# Varying an antibody Fv against acetolactate synthase

Our target is acetolactate synthase from Pasteurellaceae: MKNYQISISAQWRPETLERILRVVRHRGFVAVDLQSRLENQQVKMELTVQSERALSLLTNQLTKLYGVTDVSVISDEN

Our starting antibody Fv is: VH: QVQLVQSGAEVKKPGASVKVSCKASGYTFIRNNINWMRQAPGQGLEWMGWIKTFNGKPTYADKFQGRVTFTLDTSISTAYMELSRLRSDDTAVYYCAREAFPARDMSGFDIWGQGTLVTVSS VL: DVVMTQSPLSLPVTLGQPASISCRSSQSLDDGGDNPDLHWYLQKPGQSPQLLIYEVSNRYSGVPDRFSGSGSGTDFTLKISRVEAEDVGVYYCMQDVDNRYTFGQGTKLEIK

Folding the sequences together gives this model.
Amino acid sequence: MKNYQISISAQWRPETLERILRVVRHRGFVAVDLQSRLENQQVKMELTVQSERALSLLTNQLTKLYGVTDVSVISDEN
Amino acid sequence: QVQLVQSGAEVKKPGASVKVSCKASGYTFIRNNINWMRQAPGQGLEWMGWIKTFNGKPTYADKFQGRVTFTLDTSISTAYMELSRLRSDDTAVYYCAREAFPARDMSGFDIWGQGTLVTVSS
Amino acid sequence: DVVMTQSPLSLPVTLGQPASISCRSSQSLDDGGDNPDLHWYLQKPGQSPQLLIYEVSNRYSGVPDRFSGSGSGTDFTLKISRVEAEDVGVYYCMQDVDNRYTFGQGTKLEIK
Repeated sequence: MKNYQISISAQWRPETLERILRVVRHRGFVAVDLQSRLENQQVKMELTVQSERALSLLTNQLTKLYGVTDVSVISDEN
Repeated sequence: QVQLVQSGAEVKKPGASVKVSCKASGYTFIRNNINWMRQAPGQGLEWMGWIKTFNGKPTYADKFQGRVTFTLDTSISTAYMELSRLRSDDTAVYYCAREAFPARDMSGFDIWGQGTLVTVSS
Repeated sequence: DVVMTQSPLSLPVTLGQPASISCRSSQSLDDGGDNPDLHWYLQKPGQSPQLLIYEVSNRYSGVPDRFSGSGSGTDFTLKISRVEAEDVGVYYCMQDVDNRYTFGQGTKLEIK
């Protein structure tokens, strides 16, 4: 079980956070910490997830979401 | 009615480039990503990559990296695929398709263009 | 990349009889949540592919209920309970779990 910290930038919509978290669950990751800030119609999210799966299985799907402009790995430690 | 309409058939010589268009209608173009596939005569489907219609950022399958370019003109709800340095084994029908996610609680490629035959011959 | 292997590659079927198409992935498609991102398409002769089944077992709008999908892990199946003439064509499975979409080789269904 590995911990990953990722940063997500997205255009805000009412459903943005829910759709991101749905993708986390759908790809078999567990969200264990979340910080989100809304500013000027943009969402910046820092998310800590756990899984035995490769992180790219999550981050690649997040990049497909409507309004998501950036997905970056902050750290990938245990 | 939701549809993707592609440009017409092309005949090209080896070494040339081809640009195929894919025009969307009946839905909000930037909400769904566009994938590109091809199918050589008598062969199966091969994924070439996709473009994020929201911001124009492309992703290319490794096989096509360096030869294919995806672009958009959102003002006319149109995606483009350009394949360069054509070879005879690039002869195929090229398809665009819309990815359904996240428009509804479903996924997969729910709407496909009619296909564009590109023939590469000397 | 994830390799998708279909069997059979050619499937002659008597009209009105059942048909079954297998799709196997080179690695597990399980994602720990909802159904895996494994989809089925039909390409009828002279047409573009059309979505039949998404996420293993969900029928796309307008798809008859004689089509059903099942499976998990590495093994997936598309079943047609009673084959009709309009079912002729090439069936493809596709995965998108590893973020590189890959298709199976196709299964050509024909009426014998």

Every structure here is predicted, and every verdict on binding is computed from those structures rather than measured.

## The light chain beside Asn60

We begin with L:Asp98 to Gly. (H: and L: mark the heavy and light chains, each numbered sequentially; unprefixed residues are the target's.) This CDR-L3 aspartate only grazes Leu57 and Asn60. With the mutation, the complex is predicted to hold about as before. Glycine's backbone hydrogen-bonds to Asn60, perhaps offsetting whatever the side chain offered. The starting design remains the current lead.

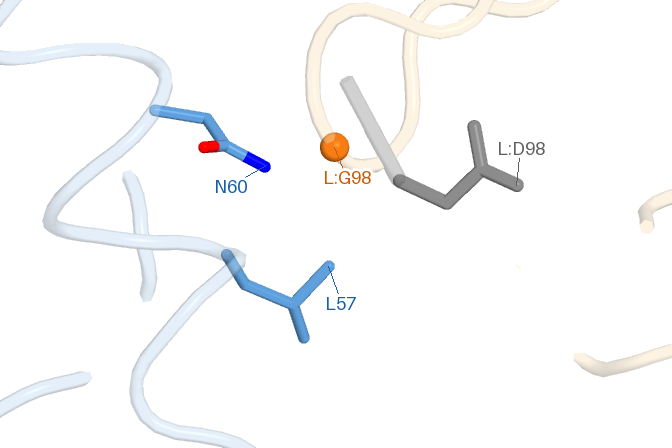
L:Asp98 to Gly near Leu57 and Asn60, with the old side chain in gray, the new residue in orange and target residues in blue. These views use one predicted model apiece and draw its polar contacts as dashes; the text goes by what most predictions agree on, which may be fewer bonds.

At the same lightly touching position, now consider L:Asp98 to Asn. Set against the current lead, this variant is a stronger predicted binder, and we keep it. The asparagine brushes Ser56 and Asn60, while H:Glu99 settles against Lys64. These contacts explain little. Since glycine also removes the charge, the amide itself may matter.

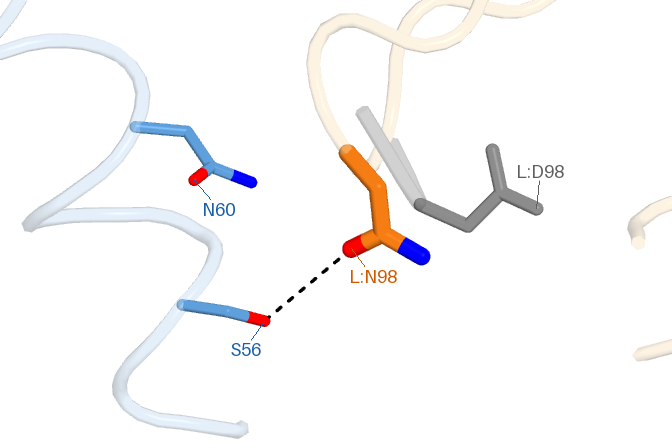
L:Asp98 to Asn beside Ser56 and Asn60, with the old binder laid onto the new pose.

## The heavy chain around Leu65

Over in CDR-H3, H:Pro102 to Tyr replaces a proline that rests on Leu65. The mutation weakens predicted binding, so proline stays. The design has no reliable pose to inspect, but a large aromatic ring may fit poorly where a compact, rigid residue sat.

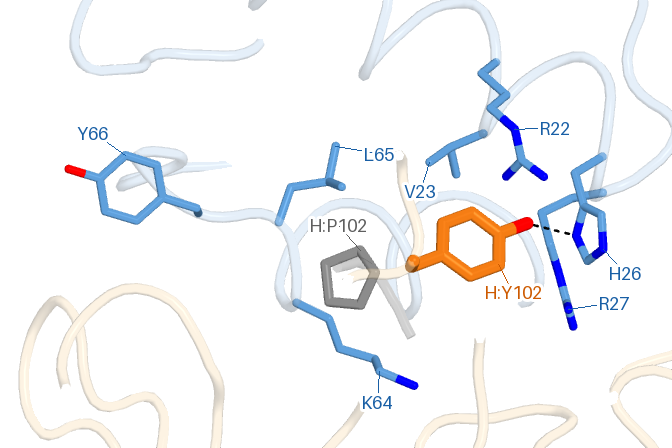
H:Pro102 to Tyr, with target residues including Val23, Lys64 and Leu65.

H:Lys52 to Thr changes a CDR-H2 lysine that hydrogen-bonds to the backbone of Thr63 and Leu65. Owing to this mutation, the modelled complex weakens greatly, and we retain lysine. The new pose is uncertain; presumably threonine is too short to reach those carbonyl oxygens.

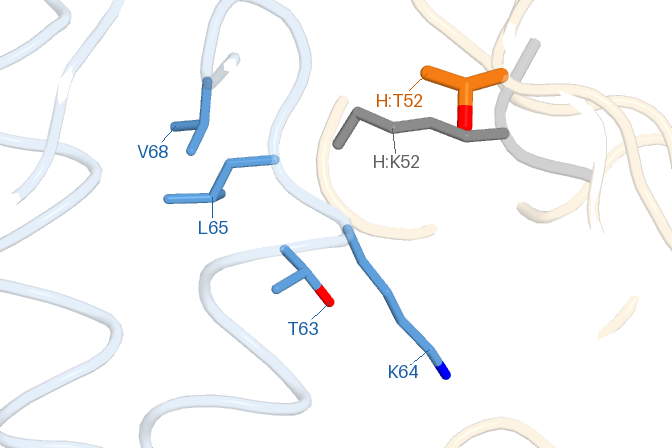
H:Lys52 to Thr, shown with Thr63, Lys64, Leu65 and Val68.

## The light chain from Arg27 to Asn60

What about L:Pro36 to Met? This CDR-L1 proline has no consistent contact with the target. Compared with the current lead, the variant is predicted to bind far more strongly, and it takes over. Methionine lies against Arg27 and Leu57. Elsewhere, L:Leu29 meets Leu57, L:Asp31 meets Ala54, and H:Trp50 meets Lys64. The flexible, nonpolar side chain probably fills unused space, and losing proline may also let the loop settle.

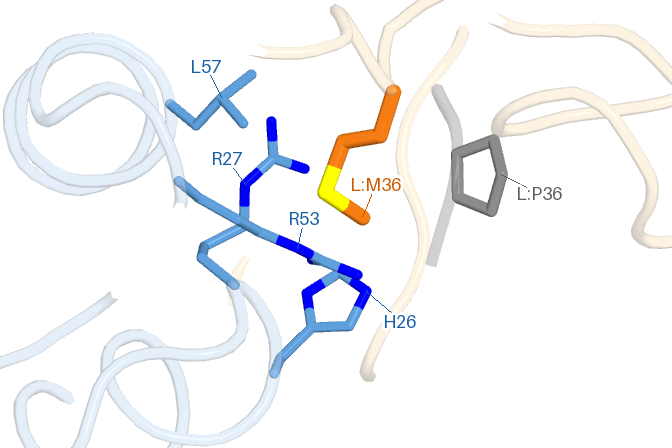
L:Pro36 to Met among His26, Arg27, Arg53 and Leu57.

Next comes L:Asn99 to Pro in CDR-L3. The asparagine hydrogen-bonds to the Asn60 backbone and leans on Asn60 and Lys64. This mutation sharply weakens predicted binding, and we leave it behind. Proline still touches both residues, but cannot donate a hydrogen bond, a likely cause. Other contacts shift too, with H:Lys52 trading the backbone of Val68 for that of Lys64.

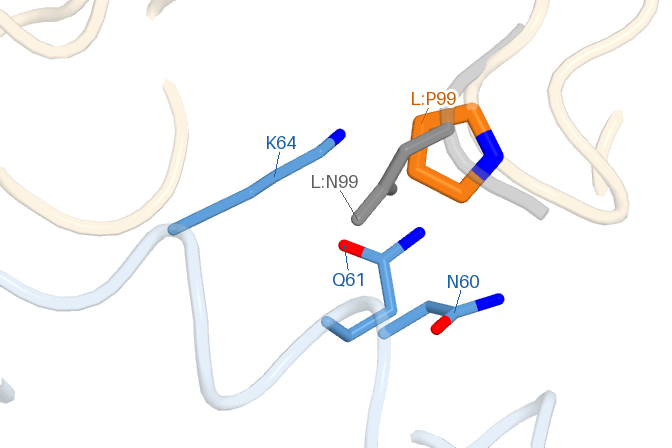
L:Asn99 to Pro near Asn60, Gln61 and Lys64, with the old binder laid onto the new pose.

## The heavy chain at Lys64 and Arg19

H:Asn33 to Asp alters a CDR-H1 residue that hydrogen-bonds to the Lys64 backbone. As a result, the computed complex becomes much weaker, and asparagine stays. No dependable pose emerges. The two side chains have nearly the same shape, so we might suspect the charge, which would sit badly against a backbone carbonyl.

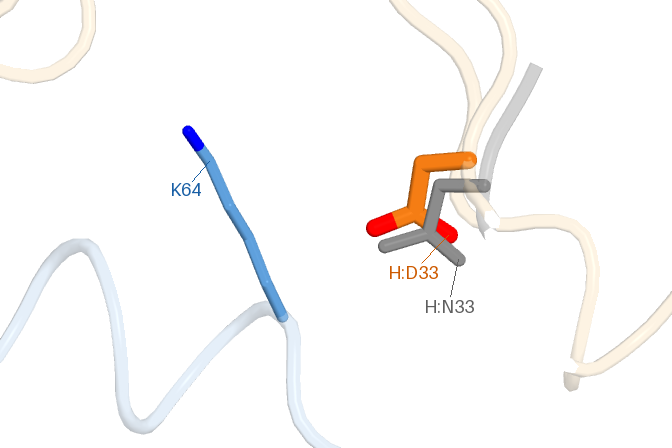
H:Asn33 to Asp beside Lys64.

Now take H:Phe101 to Pro, removing a CDR-H3 ring that lies on Arg19 and Leu65. Set against the current lead, this variant is a roughly equivalent predicted binder, and we do not adopt it. Proline makes no lasting contact, though the H:Ala103 backbone gains a hydrogen bond to Arg22. Either the ring contributes little or that bond compensates.

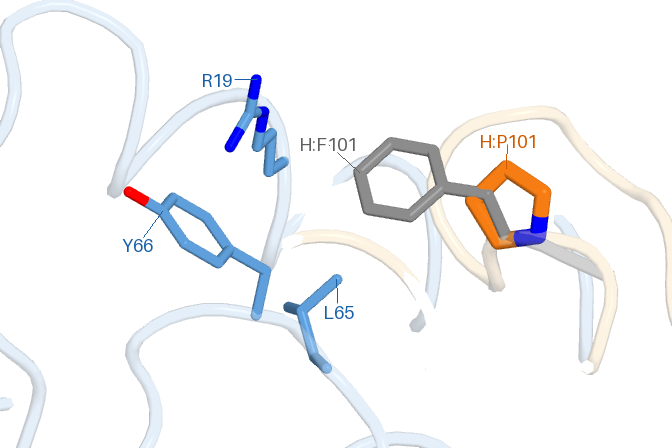
H:Phe101 to Pro, shown with Arg19, Leu65 and Tyr66.

Two residues along, H:Ala103 to Glu replaces a small side chain touching Arg19. The mutation leaves predicted binding essentially unchanged, so alanine remains. Glutamate contacts Arg19 and Leu65, and its backbone hydrogen-bonds to Arg22. It forms no salt bridge, which may be why the charge earns nothing.

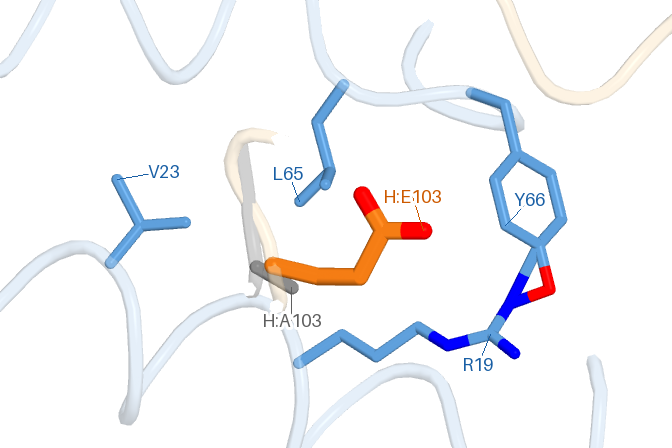
H:Ala103 to Glu among Arg19, Val23, Leu65 and Tyr66.

We return to the asparagine that bonds to the Lys64 backbone, with H:Asn33 to Leu. After this mutation, the modelled complex holds about as well as before, and the current lead stands. Leucine rests against Lys64, while L:Leu29 loses Leu57. Apparently nonpolar contact can stand in for the hydrogen bond, which supports charge as aspartate's problem.

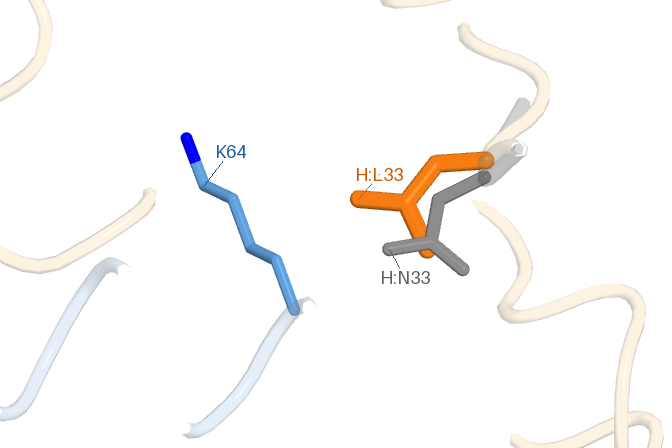
H:Asn33 to Leu beside Lys64.

H:Trp50 to Tyr swaps the CDR-H2 ring that presses against Lys64. This variant is expected to bind more weakly than the current lead, so we keep tryptophan. Tyrosine only skims Lys64, suggesting that the broader indole is better at covering the lysine's hydrocarbon stem.

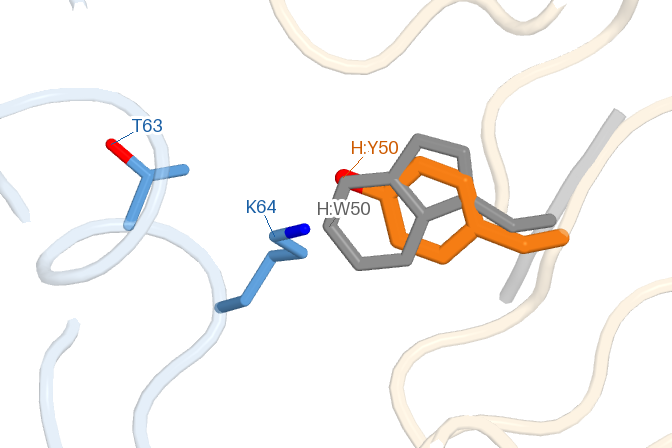
H:Trp50 to Tyr near Thr63 and Lys64.

Back at the alanine touching Arg19, we have H:Ala103 to Trp. This leaves computed binding about where it was, and is not carried forward. Tryptophan reaches Arg19, Leu65 and Tyr66, with a backbone hydrogen bond to Arg22, but H:Pro102 loses its contact with Leu65. The gains and the loss may cancel.

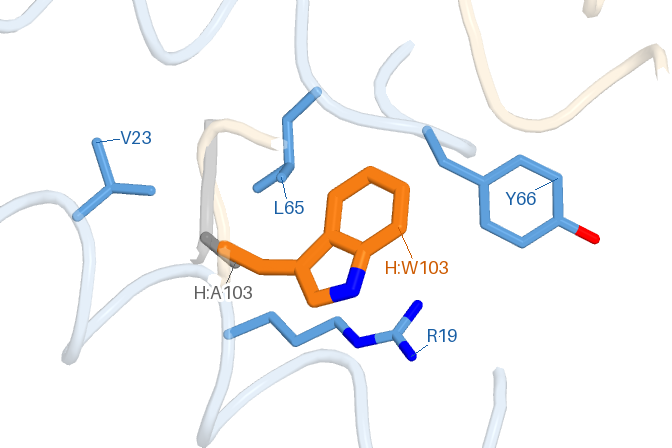
H:Ala103 to Trp among Arg19, Val23, Leu65 and Tyr66.

## The light chain's polar contacts

L:Asn99 to Asp revisits the amide that bonds to the Asn60 backbone and touches Lys64. Owing to this mutation, the predicted complex weakens severely, and we set it aside. There is no trustworthy pose, but notice that aspartate's side chain, like proline, cannot donate a hydrogen bond. Both results point to a need for a donor.

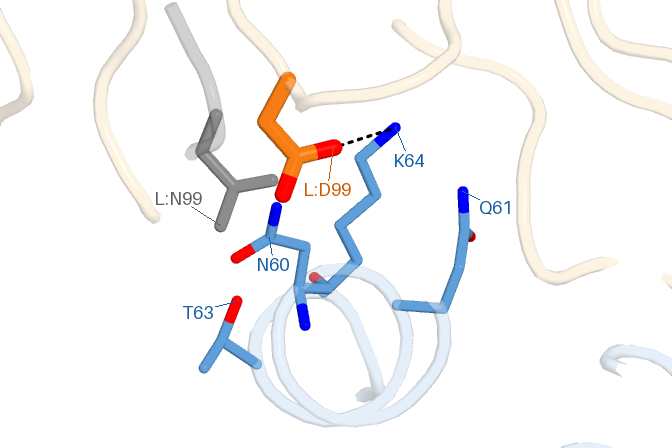
L:Asn99 to Asp, shown with Asn60, Gln61, Thr63 and Lys64.

In CDR-L2, L:Glu55 to Thr replaces a glutamate that hydrogen-bonds to His26 and forms a salt bridge with Arg27. Next to the current lead, this variant is a weaker predicted binder, so glutamate stays. Threonine keeps no steady hold on the target, probably because it lacks both reach and charge. L:Asn99 gains a hydrogen bond to Lys64, but H:Glu99 and L:Leu29 lose some packing.

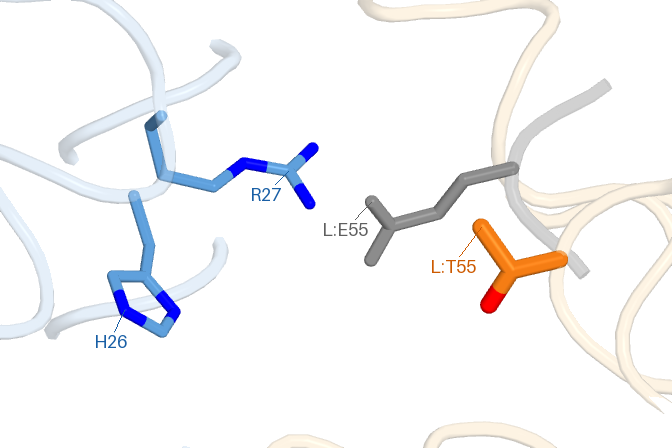
L:Glu55 to Thr near His26 and Arg27.

L:Asp31 to Leu changes a CDR-L1 residue that sits against Ala54. The mutation greatly weakens modelled binding, and we keep aspartate. Leucine contacts Leu57, and its backbone bonds to Arg53, yet L:Leu29 loses Leu57 and L:Met36 loses Arg27. The newcomer seems to make its contacts at its neighbours' expense.

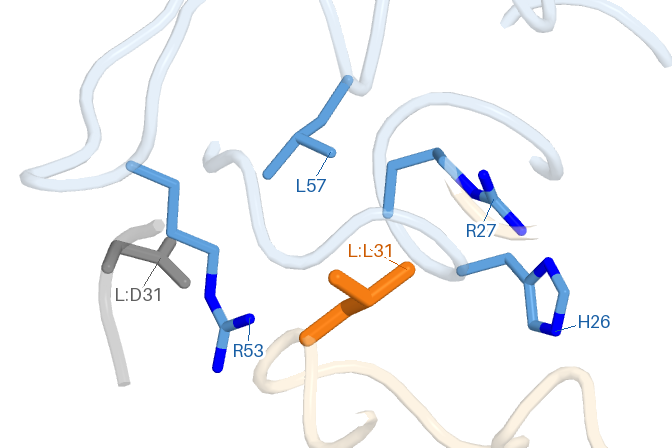
L:Asp31 to Leu among His26, Arg27, Arg53 and Leu57, with the old binder laid onto the new pose.

## CDR-H3 facing Arg19

With H:Phe101 to Asp, we again replace the ring lying on Arg19 and Leu65. Owing to this mutation, the predicted complex strengthens, and the design becomes the current lead. Aspartate forms a salt bridge with Arg19; meanwhile H:Arg31 pairs with Glu15, and L:Glu55 nestles against His26. Since proline here made little difference, the benefit probably comes from charge pairing more than from removing the ring.

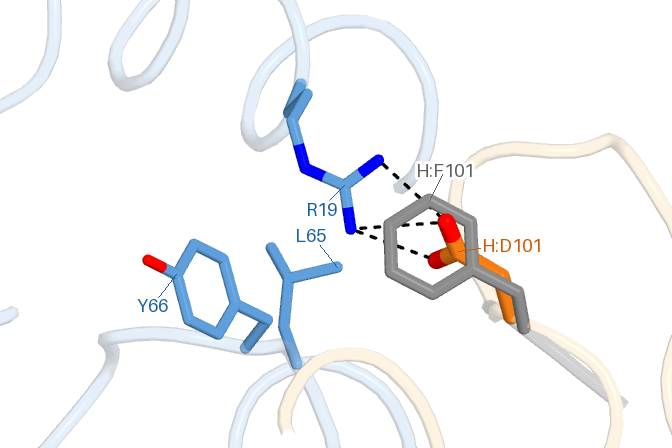
H:Phe101 to Asp, shown with Arg19, Leu65 and Tyr66.

## The interface as a whole

The best design overall combines L:Asp98 to Asn, L:Pro36 to Met and H:Phe101 to Asp. Its interface is confidently modelled, and it is predicted to bind far more strongly than the start.

Here is its sequence: VH: QVQLVQSGAEVKKPGASVKVSCKASGYTFIRNNINWMRQAPGQGLEWMGWIKTFNGKPTYADKFQGRVTFTLDTSISTAYMELSRLRSDDTAVYYCAREADPARDMSGFDIWGQGTLVTVSS VL: DVVMTQSPLSLPVTLGQPASISCRSSQSLDDGGDNMDLHWYLQKPGQSPQLLIYEVSNRYSGVPDRFSGSGSGTDFTLKISRVEAEDVGVYYCMQDVNNRYTFGQGTKLEIK

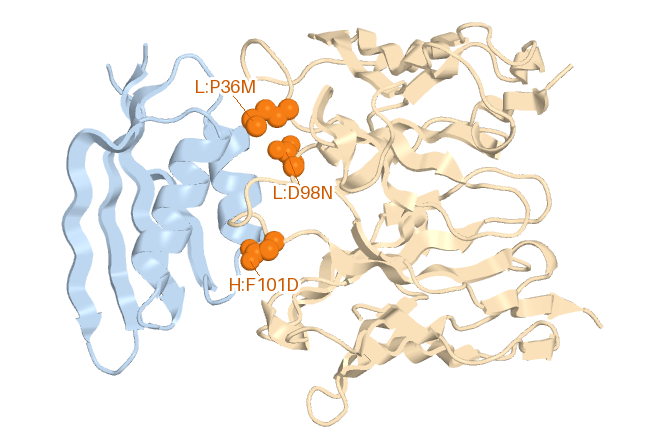
The final complex, with the target in pale blue, the binder in pale orange and side chains that differ from the start as orange spheres.

So what does this target want? The predictions favor surrounding Lys64, with salt bridges from H:Glu99 and L:Asp96, hydrogen bonds from L:Asn99 and L:Tyr101, and the broad ring of H:Trp50. They favor donors to the nearby target backbone, especially H:Lys52 and L:Asn99, along with a neutral amide at L:Asn98 and a compact H:Pro102. H:Ile30 and H:Phe54 cover Tyr66, though neither was varied.

Along the target's arginine-rich helix, they favor well-placed acids: H:Asp101 for Arg19, H:Asp105 for Arg22, and L:Asp37 and L:Glu55 for Arg27, with L:Met36 adding nonpolar contact alongside.

That preference for acids is local. The predictions argue against aspartate in place of H:Asn33 or L:Asn99, proline in place of L:Asn99, and leucine in place of L:Asp31. They also disfavor the smaller residues tried at H:Trp50, H:Lys52 and L:Glu55, and tyrosine at H:Pro102, while extra bulk or charge at H:Ala103 brings no predicted gain.